Biochemist: The target is a histidine phosphatase family protein from Bacillota.

Target sequence: MKLFVVRHGETEANLAKRYLGHSDSPLTEAGTTQVRHVATRLKTEGITGIYSSDLARSIASASFLSRNIGIPVIKDSRLRELDFGVFDFMTYVEALNAYPQEVRSWYDDWEHSFPPQGESLSALQQRVHSFLSMLVRKNHKVVALYTHGGVCDLLLSEASGRSFVASQSRPGQCFELLLLPTCQGWQLHSY

Starting minibinder: MRRRRETPEARRAREERARIIRAMIEEVMAEKEEAFQEMKEVKSSGDNDEELIEDLAEIIMSLHKAHMRLFWALRAVEREAS

The two are predicted to dock like this:
């Protein structure tokens, strides 16, 4: 199964360098242009399924492709960005000032630590892997996934084993992965 | 790709990749600590240069993101050994 993974378009919170987890922020005009261009590029790729995070910025981004090819968007909360909890909508400096110990603890232990009222990176990985385990069983050849930066970074790091540094995502970026079924589940590859 | 039995050569290559990634994580962690100390010093100096604090915050955020990607890469390499 070929995956076109799209990071949602630029938002106002992205411009302000705020943590953006489950809070909403509208797409900028540039963000709308980014995802409109992606939708035009993907129009001829033979996409038969569109999946999106259920967060409004991701749904808004996916709607351009959905209108272009006439395929409904399937929402899935497992594609959400990391839940930043109490850090949500803060800048790093604001979070460090309000929660100095919690910020340091979180960045020192990615696997087990998490923002207060948020989720760990391990929890994010588990729900994304659960989604891929479901998706690989669908009868699709080409699928579009609309999601967020943290999920993109996970997928690029797991698929790309060759150059994780070159795999940094940008708002409105689209990248191509290969999801292959195995006897025990699935494997993820990049081109 | 299908999972295959790992040859001695493939095992050595995978273990070398894991060692390199762990070394990069250690380097990034050291850089994070240096940047945190610099930010702390700027805040305590009394000049409270907001532009410099914001620039340091962006550098630290880039280091956090690099650390997160190295963390994912290391887990992927170690999972291949199952």
């Amino acid at each position: 199964m070929k995956l076109f993974v799209v990071r949602h378009g630029e938002t106002e919170a992205n411009l302000a360098k705020r943590y953006l987890g489950h809070s909403d922020s509208p797409l900028t005009e540039a963000g709308t242009t980014q995802v409109r261009h992606v939708a035009t590029r993907l129009k001829t790729e033979g996409i038969t399924g569109i999946y999106s995070s259920d967060l409004a910025r991701s749904i808004a981004s996916a709607s351009f492709l959905s209108r272009n090819i006439g395929i409904p968007v399937i929402k899935d909360s497992r594609l959400r960005e990391l839940d930043f909890g109490v850090f949500d909508f803060m800048t790093y400096v604001e979070a460090l000032n309000a929660y100095p110990q919690e910020v340091r603890s979180w960045y020192d232990d990615w696997e087990h630590s998490f923002p207060p009222q948020g989720e760990s990176l391990s929890a994010l990985q588990q729900r994304v892997h659960s989604f891929l385990s479901m998706l690989v069983r669908k009868n699709h050849k080409v699928v579009a996934l609309y999601t967020h930066g943290g999920v993109c970074d996970l997928l690029l790091s797991e698929a790309s084993g060759r150059s994780f540094v070159a795999s940094q995502s940008r708002p409105g970026q689209c990248f191509e992965l290969l999801l292959l079924p195995t006897c025990q589940g699935w494997q993820l590859h990049s081109y | 790709m299908r999972r295959r039995r790992e040859t001695p050569e493939a095992r050595r290559a995978r273990e070398e990749r894991a060692r390199i990634i762990r070394a990069m994580i250690e380097e990034v962690m050291a850089e994070k600590e240096e940047a945190f100390q610099e930010m702390k010093e700027v805040k305590s100096s009394g000049d409270n240069d907001e532009e410099l604090i914001e620039d340091l915050a962006e550098i630290i955020m880039s280091l956090h993101k690099a650390h997160m990607r190295l963390f994912w890469a290391l887990r992927a390499v170690e999972r291949e050994a199952s």

Structural biologist: The structures and binding effects here, however believable, are all computed rather than measured.

Biochemist: What does F71Y do in the binder's second helix?

Structural biologist: It comes out behind in the prediction. Phe71 lies against target Trp110, Glu111 and Leu121; tyrosine trades that packing for a hydrogen bond to Glu111, and the binder repositions. This largely nonpolar patch probably accommodates a hydroxyl poorly.

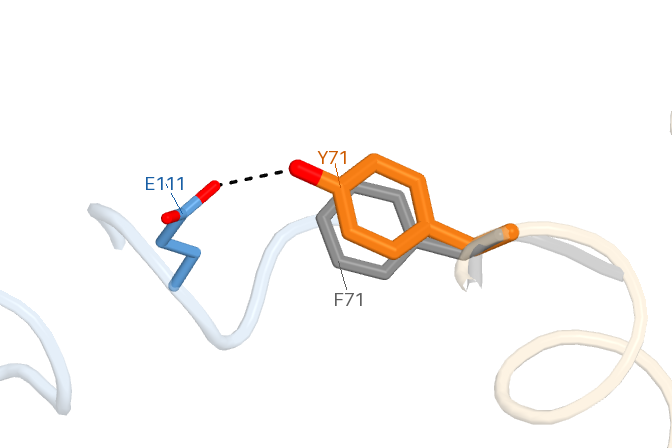
F71Y near target Glu111, old binder overlaid on the new pose, with the old side chain gray, the new orange and target residues blue. Only one of the repeated predictions is pictured each time, with dashes for its possible hydrogen bonds; only those that persist from model to model count as bonds in the text.

Biochemist: And R2F, in the N-terminal loop?

Structural biologist: Predicted binding is essentially unchanged. Arg2 only grazes target Gln187 and phenylalanine finds no lasting partner, so little seems at stake.

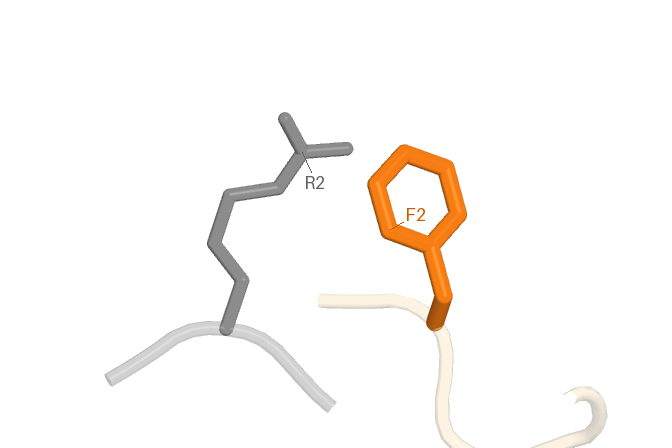
R2F, old binder overlaid on the new pose, with no target residue close enough to show.

Biochemist: What about R75A, in the second helix?

Structural biologist: It comes out level in the prediction. Alanine gives up a salt bridge to target Glu111 and hydrogen bonds to Ser122 and Gln125. Perhaps those bonds barely repay the cost of displacing water.

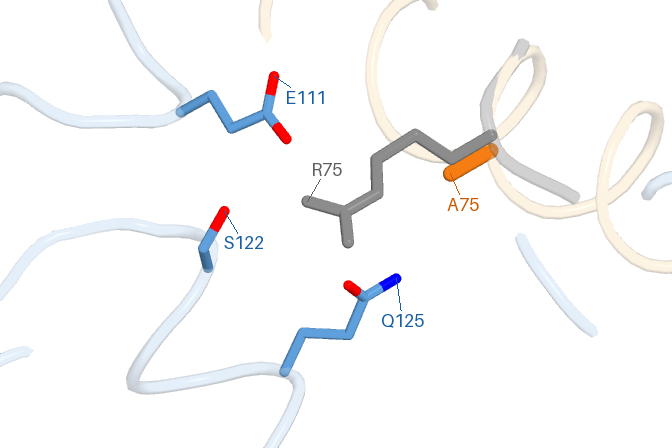
R75A with target Glu111, Ser122 and Gln125.

Biochemist: How does M29Q+E58L fare, with a substitution in each helix?

Structural biologist: This candidate is predicted to bind more weakly. Gln29 loses methionine's faint contact with target Asp108, and Leu58 cannot keep glutamate's salt bridge to target Lys17. The missing charge is a plausible cause, though neither substitution appears alone.

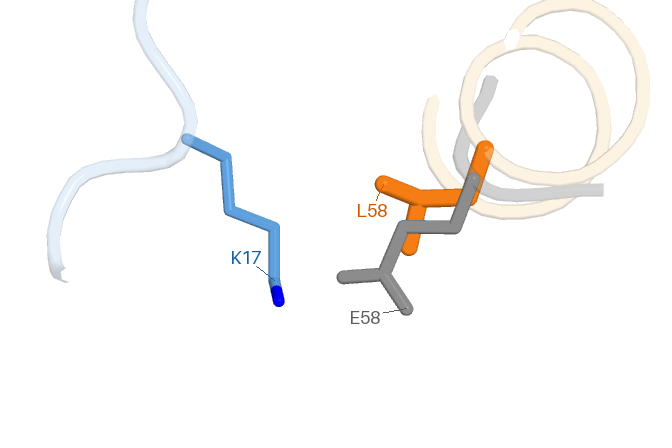
E58L with target Lys17.

Biochemist: And R69Q+F71Y?

Structural biologist: It falls far behind in the prediction, with no reliable placement on the target. Binder Arg69 normally rests against target Asp153 and Gln168. Shortening and neutralizing it may compound the harm from tyrosine, but the new contacts are unknown.

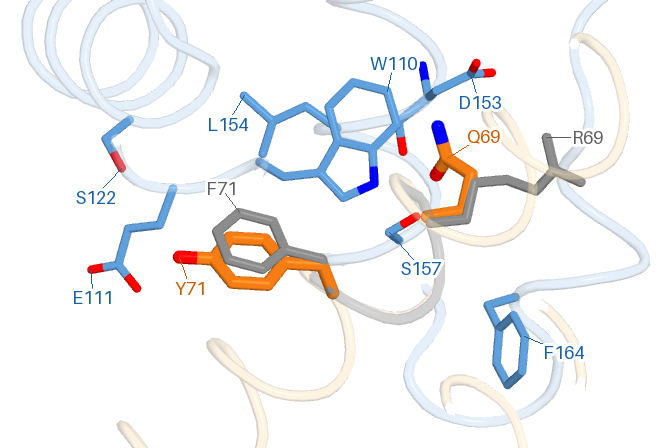
R69Q+F71Y overlaid on the earlier pose, near target Trp110, Glu111, Asp153 and Leu154.

Biochemist: What happens with M1W+F71L?

Structural biologist: The pair is predicted to bind worse. Position 1 loses its backbone hydrogen bond to target Gln187. Leu71 leaves phenylalanine's patch and merely brushes target Asp108 as the binder moves. Being nonpolar may be insufficient at 71, although the two effects are entangled.

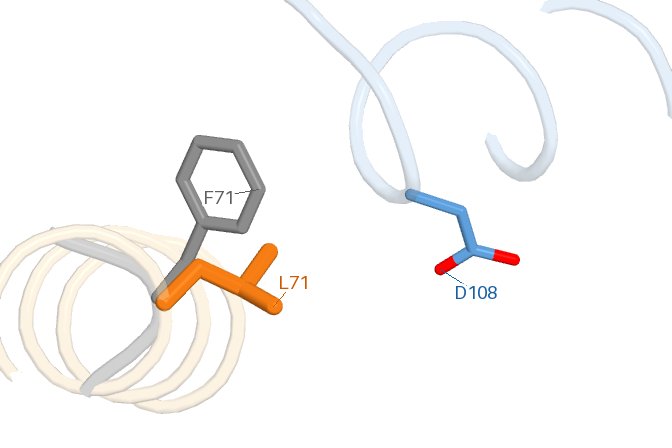
F71L near target Asp108, old binder overlaid on the new pose.

Biochemist: What about M1L+W72F?

Structural biologist: It is predicted to bind more tightly and becomes the working design. Leu1 also loses the bond to target Gln187. In the second helix, Phe72 keeps tryptophan's contacts with target Leu121 and Leu154 while dropping Gln125 and Ser157. The smaller ring may fit the leucines better, but I cannot assign it the credit.

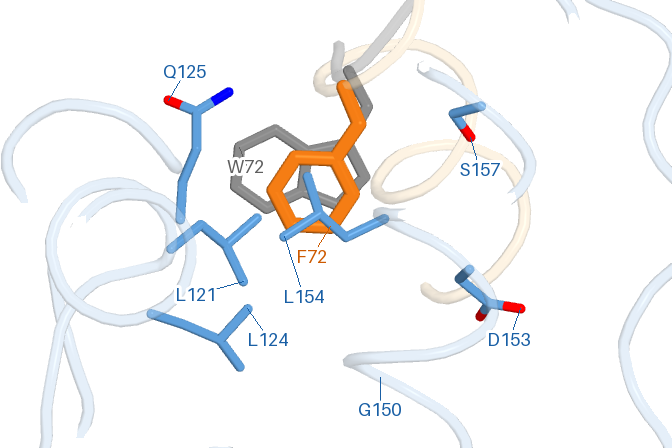
W72F with target Leu121, Gln125, Leu154 and Ser157.

Biochemist: On that background, what does I21Y+F71Y do?

Structural biologist: It comes out behind in the prediction. In the first helix, Tyr21 loses isoleucine's contact with target Phe164, while Tyr71 again swaps packing for a hydrogen bond to target Glu111. Both sacrifice nonpolar contact, so either could contribute.

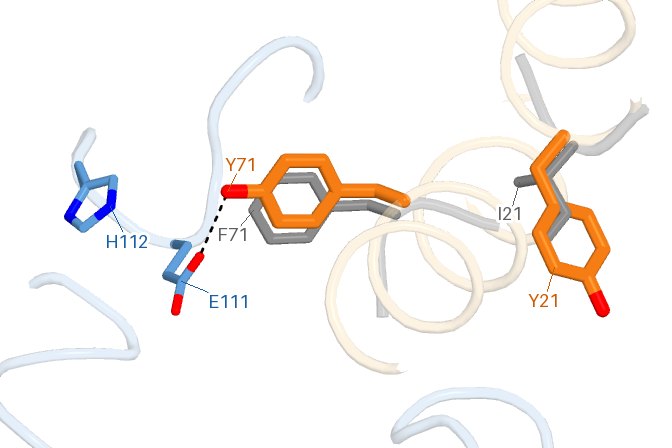
I21Y+F71Y near target Glu111 and His112, old binder overlaid on the new pose.

Biochemist: And E58D+I59L?

Structural biologist: The prediction is a tie, so the working design stands. Glu58 touches target Lys17 here, and aspartate forms a salt bridge with it, suggesting either acid serves. Neither residue at 59 engages the target consistently.

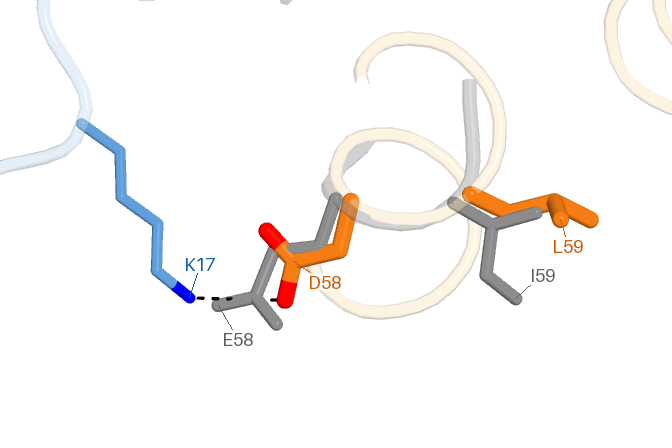
E58D+I59L with target Lys17.

Biochemist: How about R2K+H64Y?

Structural biologist: This candidate is predicted to bind much worse. Lys2 loses only glancing contacts. In the second helix, Tyr64 keeps histidine's contact with target Tyr107 and adds Trp106, which does not explain the drop. Position 2 tolerates phenylalanine, so I suspect the bulkier ring at 64, without proof.

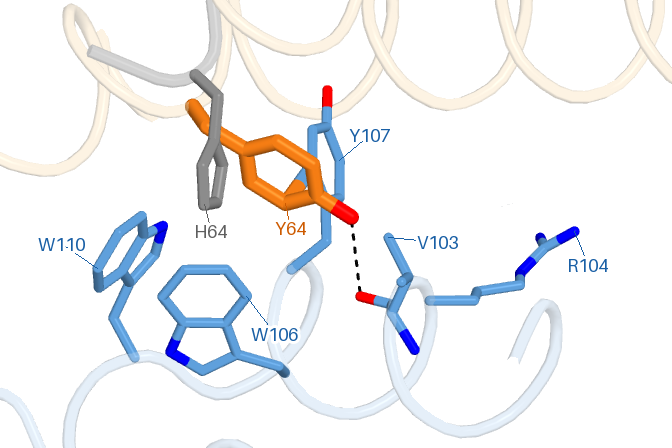
H64Y with target Trp106, Tyr107 and Trp110.

Biochemist: What does H67F do, a turn further along?

Structural biologist: It is predicted to bind about equally well. Phenylalanine loses histidine's hydrogen bond to target Trp110 but stays against that ring and reaches Leu121. Nonpolar contact may offset the lost bond.

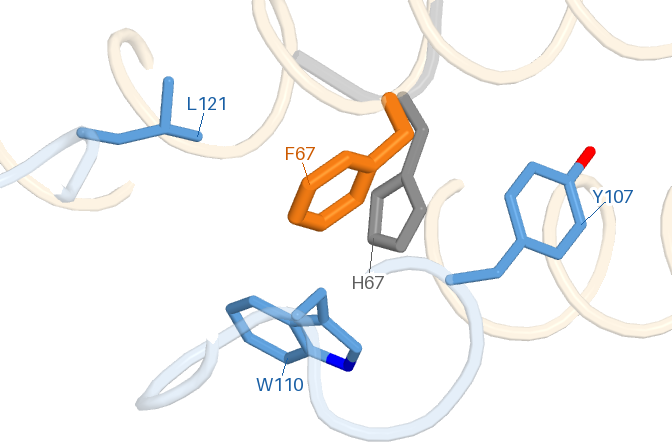
H67F with target Tyr107, Trp110 and Leu121.

Biochemist: And E54P+E58Q?

Structural biologist: It lands far behind in the prediction, with no trustworthy bound arrangement. Glu54 has no regular target partner, but proline could disrupt the second helix. Gln58 also removes the charge beside target Lys17, so the cause remains uncertain.

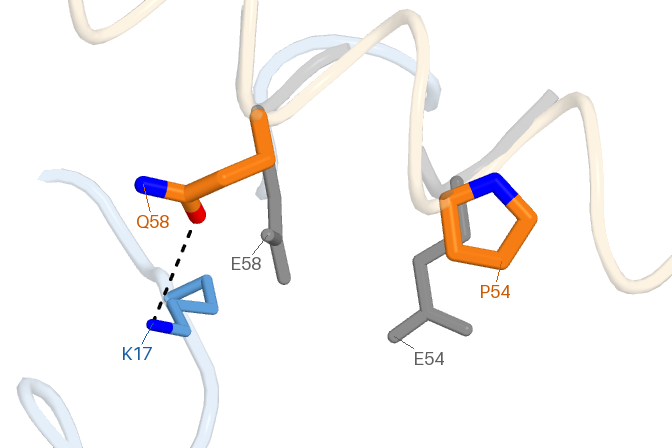
E54P+E58Q with target Lys17.

Biochemist: What about F71Y+F72H?

Structural biologist: Binding is predicted to be far weaker, and the complex cannot be modelled with confidence. Both phenylalanines touch target Leu121, and Phe72 also meets Leu154. Making both rings more polar probably undermines this hydrophobic patch.

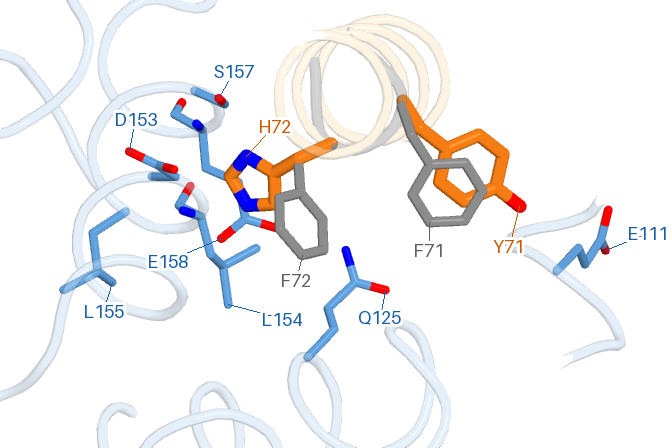
F71Y+F72H overlaid on the earlier pose, near target Glu111, Gln125 and Leu154.

Biochemist: How does I60L fare, in the second helix?

Structural biologist: It comes out ahead in the prediction and joins the working design. Both side chains lie against target Tyr92, so the contacts offer no explanation. Leucine's greater preference for helices might help.

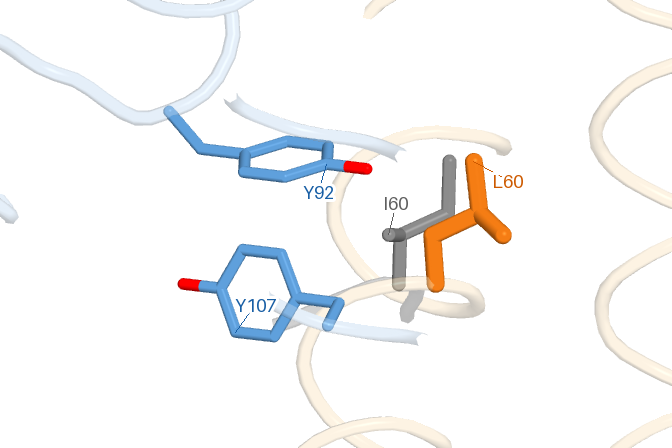
I60L with target Tyr92 and Tyr107.

Biochemist: And the same exchange at another position, I21L?

Structural biologist: Predicted binding hardly moves, and Ile21 stays. Either side chain meets target Phe164, which apparently accepts both shapes.

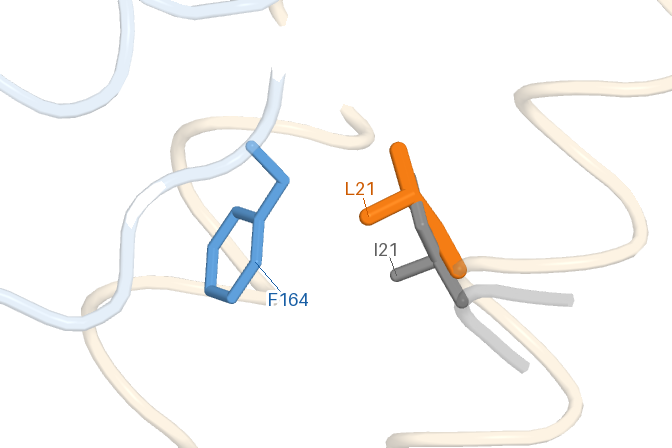
I21L with target Phe164.

Biochemist: What happens with R17M+A73L?

Structural biologist: It draws level in the prediction and is not kept. In the first helix, Met17 removes a positive charge near target Arg162 while staying in contact. In the second, Leu73 touches target Phe164 as alanine does, but binder Ile21 loses that ring. Gains and losses may cancel.

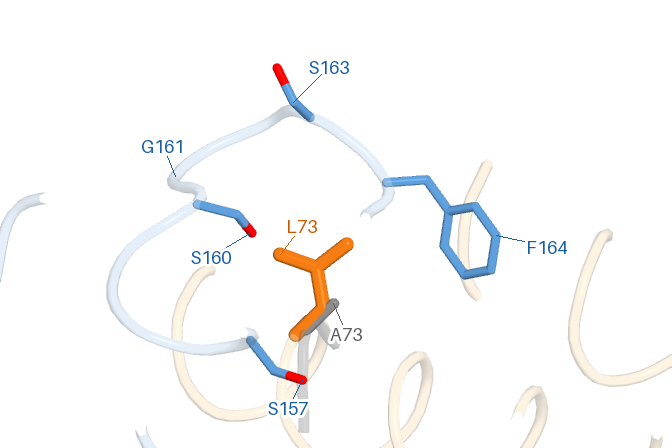
A73L with target Ser157, Gly161, Ser163 and Phe164.

Biochemist: And M61F+A73R?

Structural biologist: This candidate is predicted to bind far better and becomes the working design. Where Met61 touches only target Tyr92, phenylalanine also reaches Tyr19, Phe84 and Tyr107, plausibly filling an aromatic pocket. Arg73 keeps the contact with target Phe164 and hydrogen-bonds to the backbone of Gly161 and Ser163. Binder Leu60 and His64 lose contact with target Tyr92. Either substitution, or both, could drive the gain.

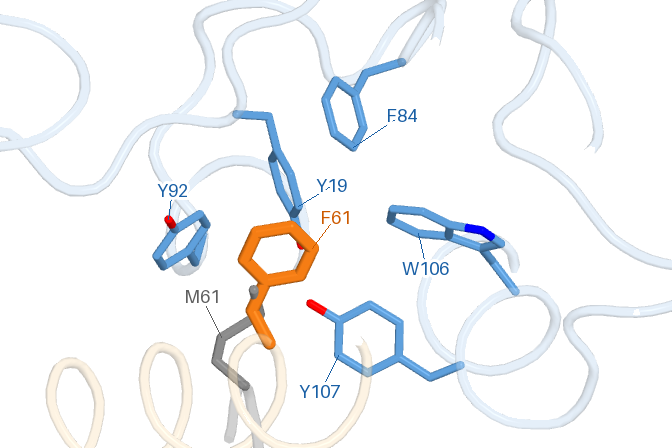
M61F with target Tyr19, Phe84, Tyr92, Trp106 and Tyr107.

Biochemist: Which design is best overall?

Structural biologist: That one, carrying M1L+I60L+M61F+W72F+A73R. It is predicted to bind far better than the starting minibinder, with a confidently modelled interface.

Final sequence: LRRRRETPEARRAREERARIIRAMIEEVMAEKEEAFQEMKEVKSSGDNDEELIEDLAEILFSLHKAHMRLFFRLRAVEREAS

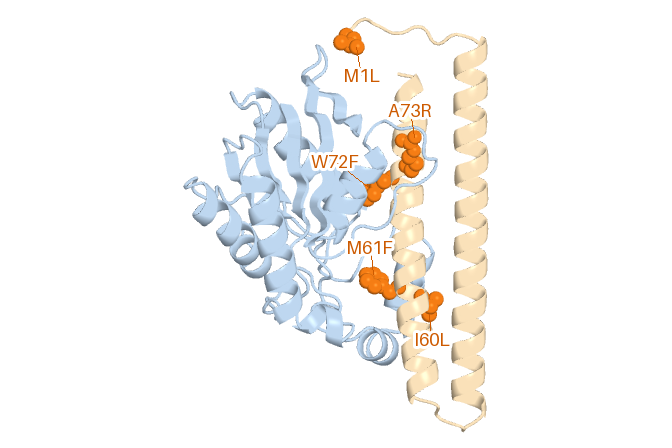
The final complex, target pale blue and binder pale orange, with side chains that differ from the start as orange spheres.

Biochemist: So what does this target want from a binder?

Structural biologist: The predictions favor a largely nonpolar face on the second helix: Phe71 and Phe72 against target Leu121 and its neighbors, Leu60 beside target Tyr107, and Phe61 in the aromatic pocket. Binder Arg73 reaches the target's loop backbone, and an aliphatic residue at 21 meets target Phe164. Support for positions 21, 61, 72 and 73 rests largely on paired substitutions.

More tentatively, they favor keeping binder His64, Arg69 and an acid at 58, facing target Lys17. Binder positions 2, 67 and 75 tolerate the replacements tried. The clearest thing to avoid is tyrosine at 71. Leucine there, tyrosine at 21 or 64, histidine at 72 and proline at 54 are also suspect, though each appears only alongside another substitution.